Minibinder mutants against a Candidatus Gottesmanbacteria protein

The target is the pyridoxamine 5'-phosphate oxidase N-terminal domain-containing protein from Candidatus Gottesmanbacteria.

Target sequence: MKDEKRINLAKKIINNNIYLTLGTADNKIPWTAPLFYAVNNKYEFYFISKKDSLHIKHISNNPKVSFSIFDSHQKEGTGNGVQGSGISIRISDHEIEEALKWYKSDFIEMKKESFTGSAPLRFYKIIPDHFYILDPDEETDVRIEVVL

Starting minibinder: HKLTESERRERALDEAAPSIVELKKLEDEGDPKNKKRIKELREEIEAIFEKNGIEVPKFFQVGYQ

The two are predicted to dock like this:
């Protein structure tokens, strides 16, 4: 019951936002990138990026990532967000058709060819291992893990 | 305290990370000479996930593609 409330809050935050901030690192050098994302029914995330972006260089050598999802327009003192960790990788060309079921954009022609071959963009996936929210049942800022 | 599913997934991903990186580099290269090595890497990744009691993601499985 409390777990279901916490899970539903995390799902609401994830499903009601369109950008996540991805944390990457390589050789102890950290980076963050704001990314337009889609989420599938297993709570894995899809995003697209130029293959020469710094966060892509990072994950090609070190796939471990963190991420944050929140509505930045929430009034101070009333907001919540999702934080998490996992890995991020480029998906293979055969996986693009599955990704297109979830990822939609008005600014990119959404077909396999836009993300393969000589194209500058590729598809990527985040595979989470942990999700966290602020505990809605506590008056103080208590962070708690949820399993999605 | 027994490890949670999330903790086992984290361990599997951490242990598999070097093999995952090599797998994706070889797949991006597309050289048919690497077909045997790609299969070996997928087998290694599957074993790591199985050892940790976690379902291996479909895109790492042997025979994917």
């Amino acid at each position: 019951m409390k777990d279901e409330k916490r899970i539903n809050l995390a799902k609401k935050i994830i499903n009601n936002n369109i950008y996540l901030t991805l944390g990457t690192a390589d050789n102890k050098i950290p980076w963050t990138a704001p990314l337009f994302y889609a989420v599938n029914n297993k709570y894995e995330f899809y995003f697209i990026s130029k293959k020469d972006s710094l966060h892509i260089k990072h994950i090609s050598n070190n796939p471990k990532v963190s991420f944050s999802i929140f509505d930045s327009h929430q009034k101070e003192g009333t907001g919540n967000g999702v934080q998490g960790s996992g890995i991020s990788i480029r998906i293979s060309d055969h996986e693009i058709e599955e990704a297109l079921k979830w990822y939609k954009s008005d600014f990119i022609e959404m077909k396999k060819e836009s993300f393969t071959g000589s194209a500058p963009l590729r598809f990527y996936k985040i595979i989470p291992d942990h999700f966290y929210i602020l505990d809605p049942d506590e008056e103080t800022d208590v962070r708690i893990e949820v399993v999605l | 305290h027994k490890l949670t599913e999330s903790e086992r997934r984290e361990r599997a991903l951490d242990e598999a990370a070097p093999s995952i990186v090599e797998l994706k580099k070889l797949e991006d290269e597309g050289d048919p000479k690497n077909k045997k090595r790609i299969k070996e890497l997928r087998e290694e990744i599957e074993a790591i996930f199985e050892k940790n009691g976690i379902e291996v993601p479909k895109f790492f499985q042997v025979g994917y593609q």

All structures and mutation effects described here come from computation, and none has been measured in an experiment.

F60E+Q65M scores about level with the starting design. The mutations put an acid in place of an aromatic ring and a hydrophobic side chain in place of an amide, both in the binder's C-terminal loop. Neither design is placed reliably on the target, so there are no contacts to compare. The starting design remains the parent, the sequence on which the next mutant is built.

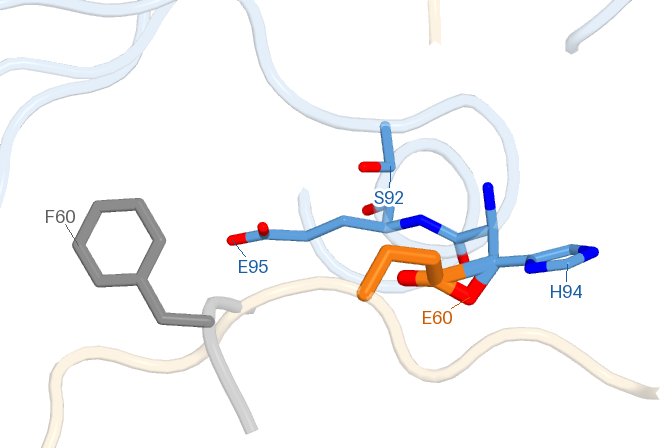
F60E near target Ser92, His94 and Glu95, with the old binder laid onto the new pose, the old side chain gray, the new one orange and target residues blue. Dashes in these pictures mark polar contacts in a single prediction; the text goes by what most predictions agree on, which may be fewer bonds.

E10L+V21A is predicted to weaken binding. Both positions lie in the binder's first helix, where one loses a negative charge and the other loses hydrophobic bulk. The binding mode is uncertain before and after, so contacts offer no explanation. The parent is kept.

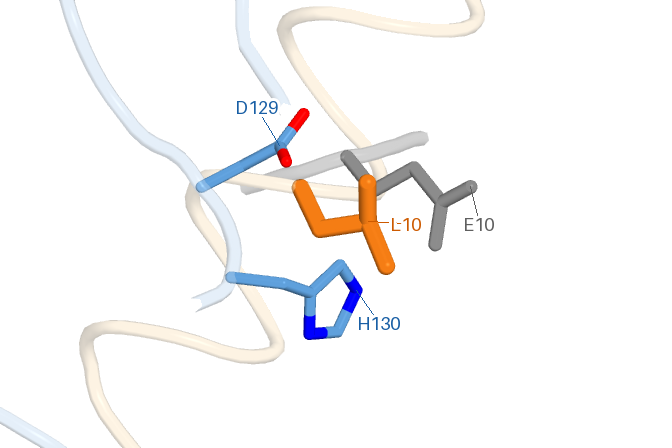
E10L with target Asp129 and His130.

S6H+E10F also scores below the parent. It replaces a small hydroxyl side chain and an acid with two rings, a turn apart in the first helix. Again the model settles on no dependable placement, and the pair is dropped.

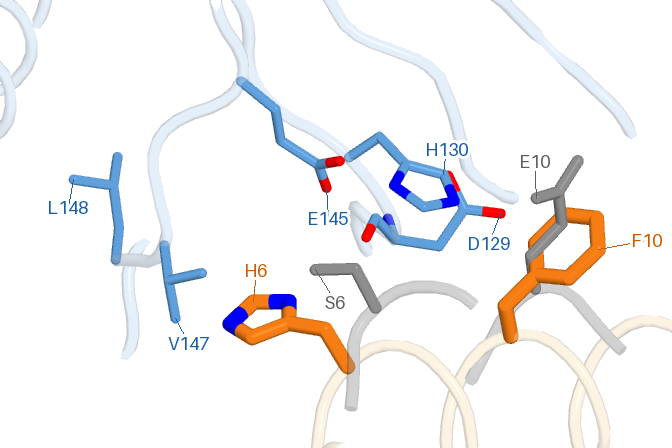
S6H and E10F with target Asp129, His130, Glu145, Val147 and Leu148.

F59D is predicted to bind far more tightly, and it becomes the parent. The binder now has a well-defined position on the target. Its new Asp59, in the C-terminal loop, forms a salt bridge with the target's Lys125 and rests against that lysine and Ile89. The target's Glu44 and Glu95 are also close, but pairing with the lysine, which phenylalanine cannot do, appears to outweigh their repulsion.

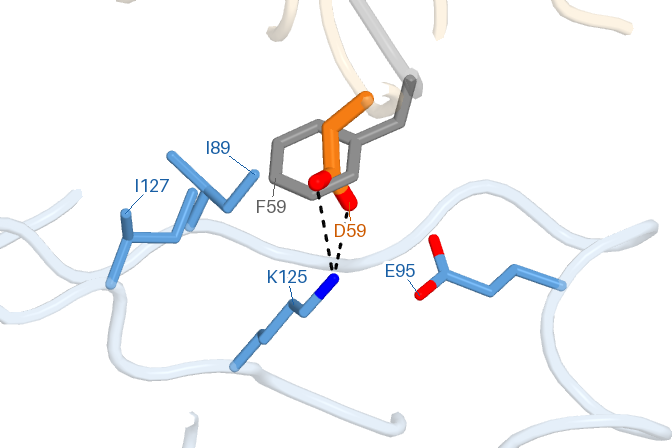
F59D with target Ile89, Glu95, Lys125 and Ile127.

With R9E+I20V, the modelled interaction gets much weaker. In the first helix, the binder's Arg9 lies against the target's Asp129, and the glutamate stays there, putting a negative charge beside an acid. Binder Ile20 brushes the target's Ile87 and Ile89, whereas the shorter valine reaches only Ile89. The charge reversal is a plausible cause, though it is not tested separately. Neither mutation is kept.

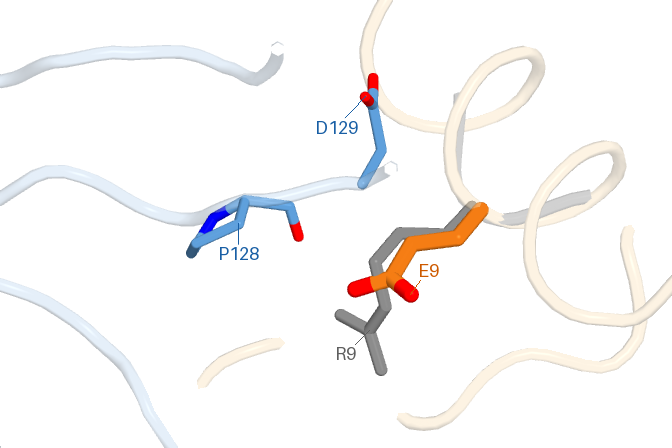
R9E with target Pro128 and Asp129.

L13F+Y64T is predicted to strengthen binding and is carried forward. Leu13, in the binder's first helix, contacts the target's Ile87 and Asp129, and the larger phenylalanine extends to Gly86 and Ile127 as well. In the loop, Tyr64 leans on target His94 and hydrogen-bonds to Glu95, while threonine only grazes His94. Fuller coverage of the hydrophobic patch by Phe13 probably offsets that loss, although the two mutations are scored only as a pair.

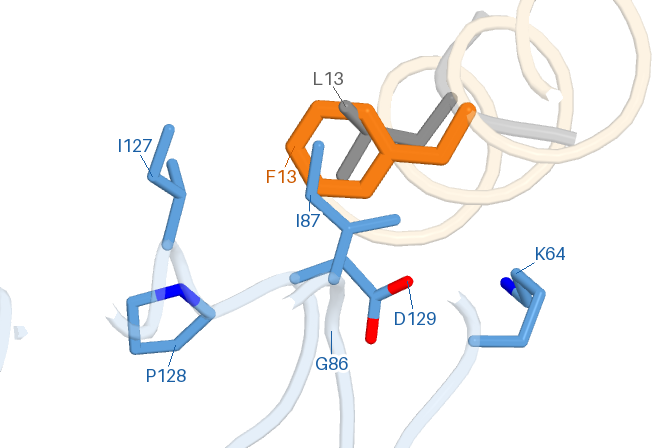
L13F with target Lys64, Gly86, Ile87, Ile127, Pro128 and Asp129.

S6L+E7Q scores far below the parent and is discarded. Near the start of the first helix, binder Ser6 hydrogen-bonds to the target's Glu145 and the backbone of Asp129, and sits against His130. Leucine touches Glu145 and Val147 but has no hydroxyl to make those bonds. Position 7 gives up only a faint contact with target His130. Elsewhere, binder Arg9 gains a hydrogen bond to the backbone of target Pro128, but Glu10 comes near the similarly charged target Asp129 and Phe13 loses target Gly86. The missing serine bonds are the likeliest explanation.

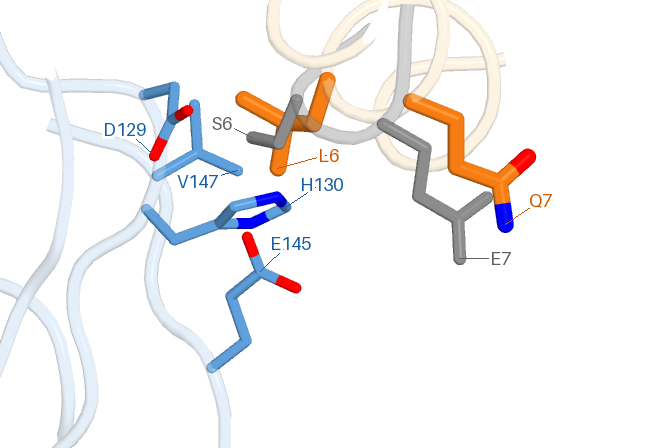
S6L and E7Q with target Asp129, His130, Glu145 and Val147.

E15Q+S19T+T64Y+Q65N is predicted to bind more tightly, and the whole set enters the parent. Binder positions 15 and 19, in the first helix, make no lasting contact with the target in either form. The restored Tyr64 again lies on target His94 and hydrogen-bonds to Glu95, while Asn65 only skims His94, to which Gln65 made a backbone hydrogen bond. Binder Val21 also gains contact with target Ser60, and Glu27 loses a hydrogen bond to target Ser92. The tyrosine is a reasonable source of the gain, but this mutant does not isolate it.

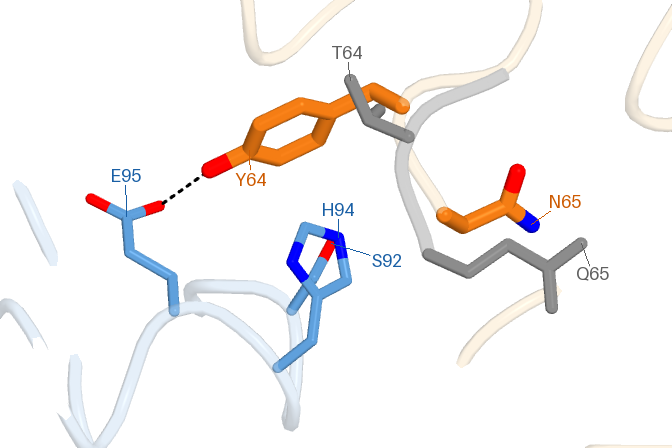
T64Y and Q65N with target Ser92, His94 and Glu95.

E27L is predicted to weaken binding and is not kept. Glu27, late in the binder's first helix, has only a glancing contact with target Ser92, and leucine makes no persistent contact at all. In the loop, binder Asp59 moves away from target Glu44 but also loses its packing against Lys125 and Ile127. The local contacts do little to explain the result, which may reflect that more distant shift.

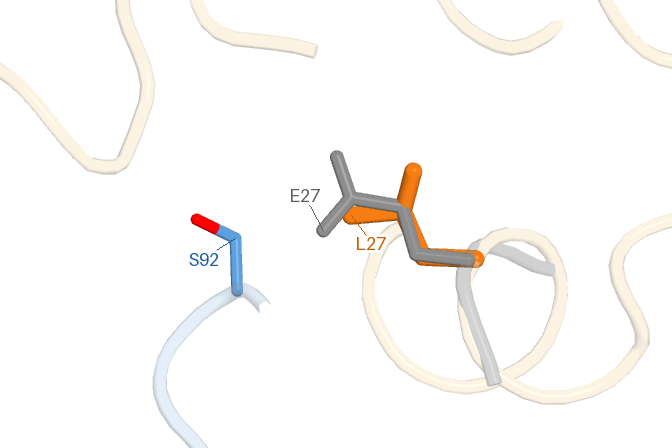
E27L with target Ser92.

E7R+P57N makes the modelled interaction much weaker, so the parent stands. Binder position 7 touches target His130 only lightly with either charge. Pro57, in the loop, sits against the target's Ile127, whereas asparagine leaves it and just reaches Glu44. Binder Asp59 loses Ile127 too, and Tyr64 loses its bond to target Glu95, although Arg9 gains one to the backbone of target Pro128. The proline may both cover the isoleucine and hold the loop in shape, but a contribution from E7R cannot be excluded.

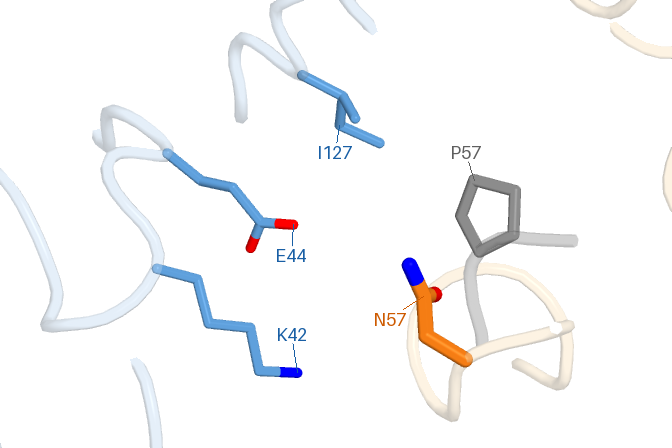
P57N with target Lys42, Glu44 and Ile127.

F13N+D14G+A17G+N65V is predicted to bind far more weakly and is set aside. The parent's Phe13 covers the target patch around Ile87 and Ile127, Asp14 forms a salt bridge with target Lys64, and Ala17 rests on target Pro63. The mutant docks differently: Asn13 hydrogen-bonds to the backbone of target Ser60, Gly14 grazes Ile89 and Arg90, and Gly17 grazes Ile87, Ile89 and Ile127. Position 65 loses its slight contact with target His94. Removing these side chains probably erases much of the helix's fit, and glycines may loosen the helix itself.

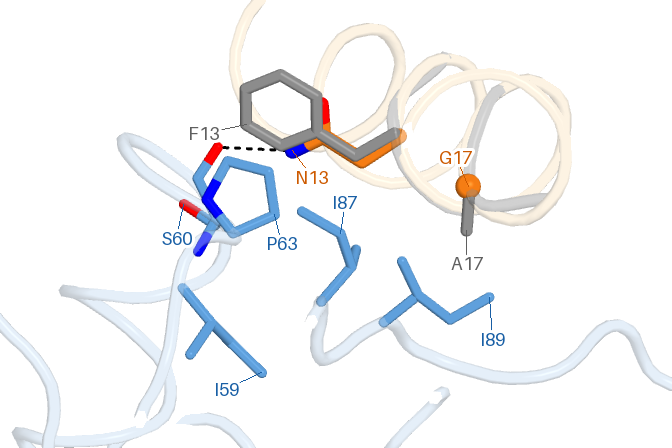
F13N and A17G with target Ile59, Ser60, Pro63, Ile87 and Ile89, the old binder laid onto the new pose.

A17E scores far below the parent and is dropped. The binder's alanine fits against the target's Pro63. Glutamate keeps that contact and reaches target Lys64, but no salt bridge appears, and binder Val21, a turn along the helix, loses target Ser60. A long, charged side chain seems to fit poorly where the helix comes this close to the target.

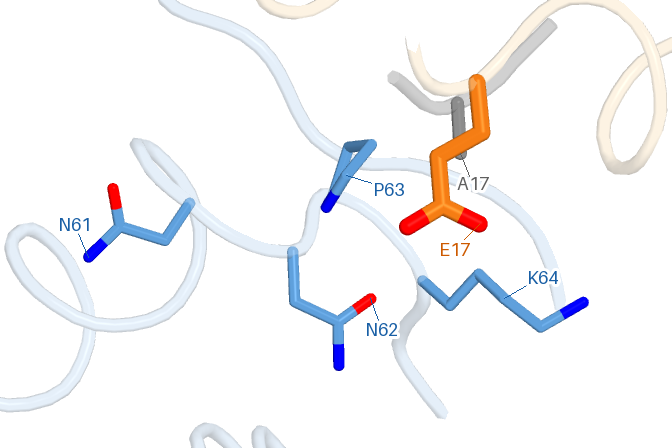
A17E with target Asn61, Asn62, Pro63 and Lys64.

V21E is predicted to weaken binding sharply, and the parent is unchanged. Binder Val21 nestles against the target's Ser60, Asn61 and Pro63. With glutamate there, the model no longer finds a reliable binding mode. The compact, nonpolar valine presumably suits a spot where a carboxylate would be partly buried with no positive partner.

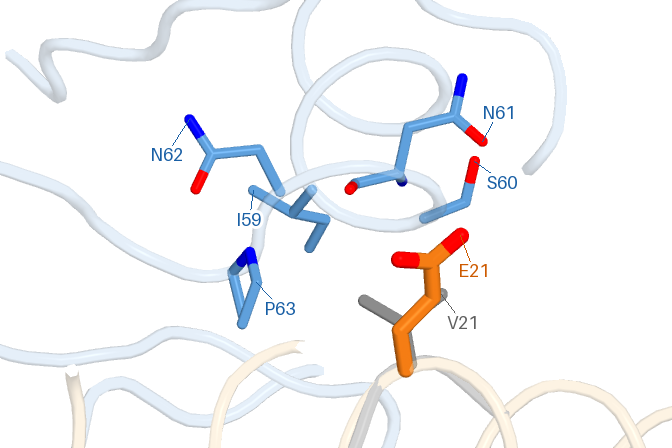
V21E with target Ile59, Ser60, Asn61, Asn62 and Pro63, the mutant laid onto the parent's pose.

With F13H+R42W, the modelled interaction gets far weaker. Binder His13 keeps the target's Ile87, Ile127 and Asp129 and adds a hydrogen bond to Asp129, but loses Gly86. In the second helix, Arg42 only brushes target Ser92, and tryptophan makes no stable contact. Binder Lys24 and Glu27 gain hydrogen bonds to Ser92, while Phe60 loses target Ile127 and Tyr64 loses its bond to target Glu95. The new bonds apparently do not make up for a more polar ring on the hydrophobic patch, though R42W may share the cost. Both are rejected.

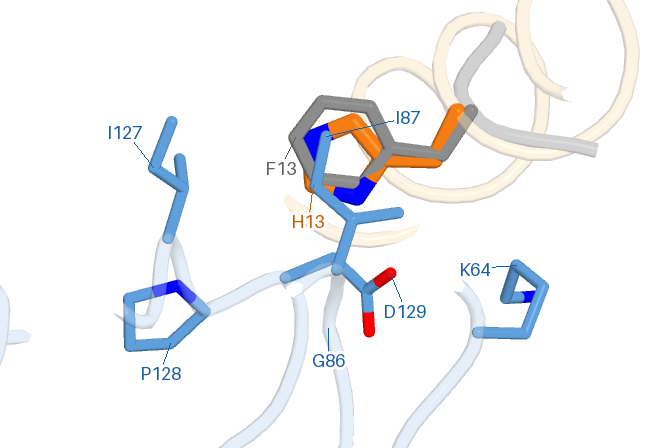
F13H with target Lys64, Gly86, Ile87, Ile127, Pro128 and Asp129.

D28Y scores below the parent and is not adopted. Asp28, toward the end of the binder's first helix, forms a salt bridge with the target's Arg90. Tyrosine lies against the arginine instead, and binder Glu27 gains a hydrogen bond to target Ser92. The charge pair appears to be worth more than these replacements.

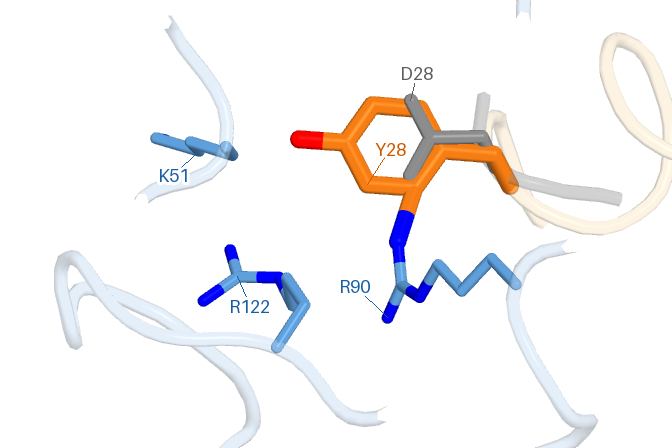
D28Y with target Lys51, Arg90 and Arg122.

F13Y+A17S+V21E+E27A is predicted to bind much more weakly and is discarded. It makes three nonpolar positions on the helix face more polar and trims Glu27. In the parent, the first three cover the target's Ile87 and Ile127 patch and the area around Pro63, but the mutant cannot be placed with confidence. V21E alone has the same effect, so little can be learned about the other mutations.

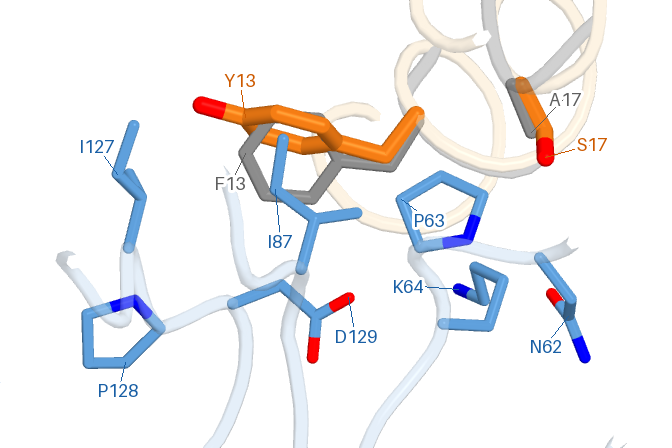
F13Y and A17S with target Asn62, Pro63, Lys64, Ile87, Ile127, Pro128 and Asp129, the mutant laid onto the parent's pose.

F13V is predicted to weaken binding greatly, and phenylalanine stays. Where the binder's ring spans the target's Gly86, Ile87, Ile127 and Asp129, valine reaches only Ile87. Binder Val21 also loses target Ser60. This single mutation suggests that hydrophobic character is not enough at position 13, and that the side chain must also be large enough to cover the patch.

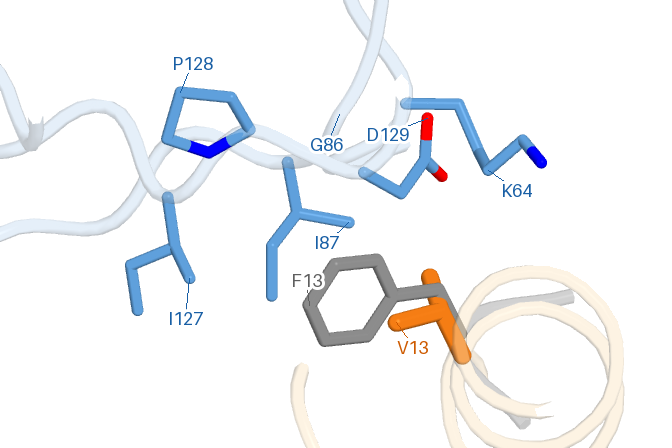
F13V with target Lys64, Gly86, Ile87, Ile127, Pro128 and Asp129.

S6R+D14E+V21I+Y64F scores far below the parent and is not kept. It removes the hydroxyls with which binder Ser6 and Tyr64 hydrogen-bond to the target, lengthens the acid paired with target Lys64, and enlarges the side chain against target Pro63. Three of these mutations look conservative, yet the binder no longer has a dependable placement. Their individual effects cannot be separated.

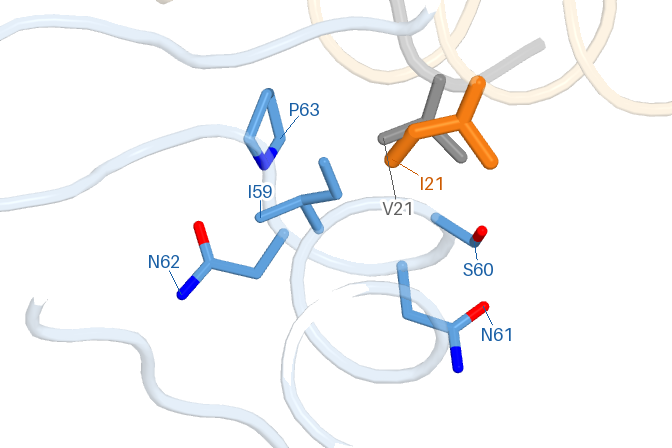
V21I with target Ile59, Ser60, Asn61, Asn62 and Pro63.

The best design overall is the parent established by E15Q+S19T+T64Y+Q65N. It differs from the start by L13F+E15Q+S19T+F59D+Q65N, with Tyr64 back in place. It is predicted to bind far more tightly than the starting design, and its interface is modelled with confidence.

Final minibinder: HKLTESERRERAFDQAAPTIVELKKLEDEGDPKNKKRIKELREEIEAIFEKNGIEVPKDFQVGYN

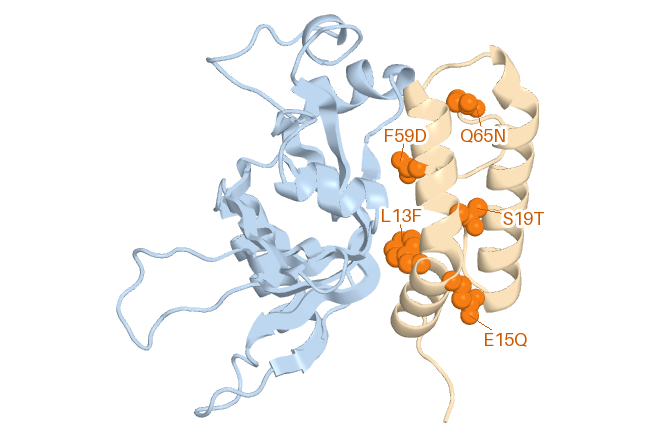
The final complex, with the target pale blue, the binder pale orange and the side chains that differ from the start as orange spheres.

The predictions favor a binder that covers the target's Ile87, Ile89 and Ile127 with nonpolar side chains and pairs with the charges around them. On the first helix, that means a large hydrophobic ring at position 13, and compact Ala17 and Val21 against target Pro63. In the loop, Pro57 and Phe60 add cover, and Lys24 reaches over from the helix to target Ile89 and the backbone of Arg90.

Among the charged positions, single mutations support aspartate at 59, facing target Lys125, and at 28, facing target Arg90. Evidence from combined mutants and contacts also favors Asp14 for target Lys64, Ser6 for target Glu145 and the Asp129 backbone, Arg9 and Glu10 beside target Asp129 and His130, and Tyr64 for target His94 and Glu95.

The models argue most clearly against glutamate at binder position 17 or 21, a small side chain at 13, and an aromatic ring in place of Asp28 or Asp59. Leucine at 27 also scores lower, for less clear reasons. With less certainty, the predictions disfavor a polar residue at 13, an acid at 9, and the loss of Ser6 or Pro57.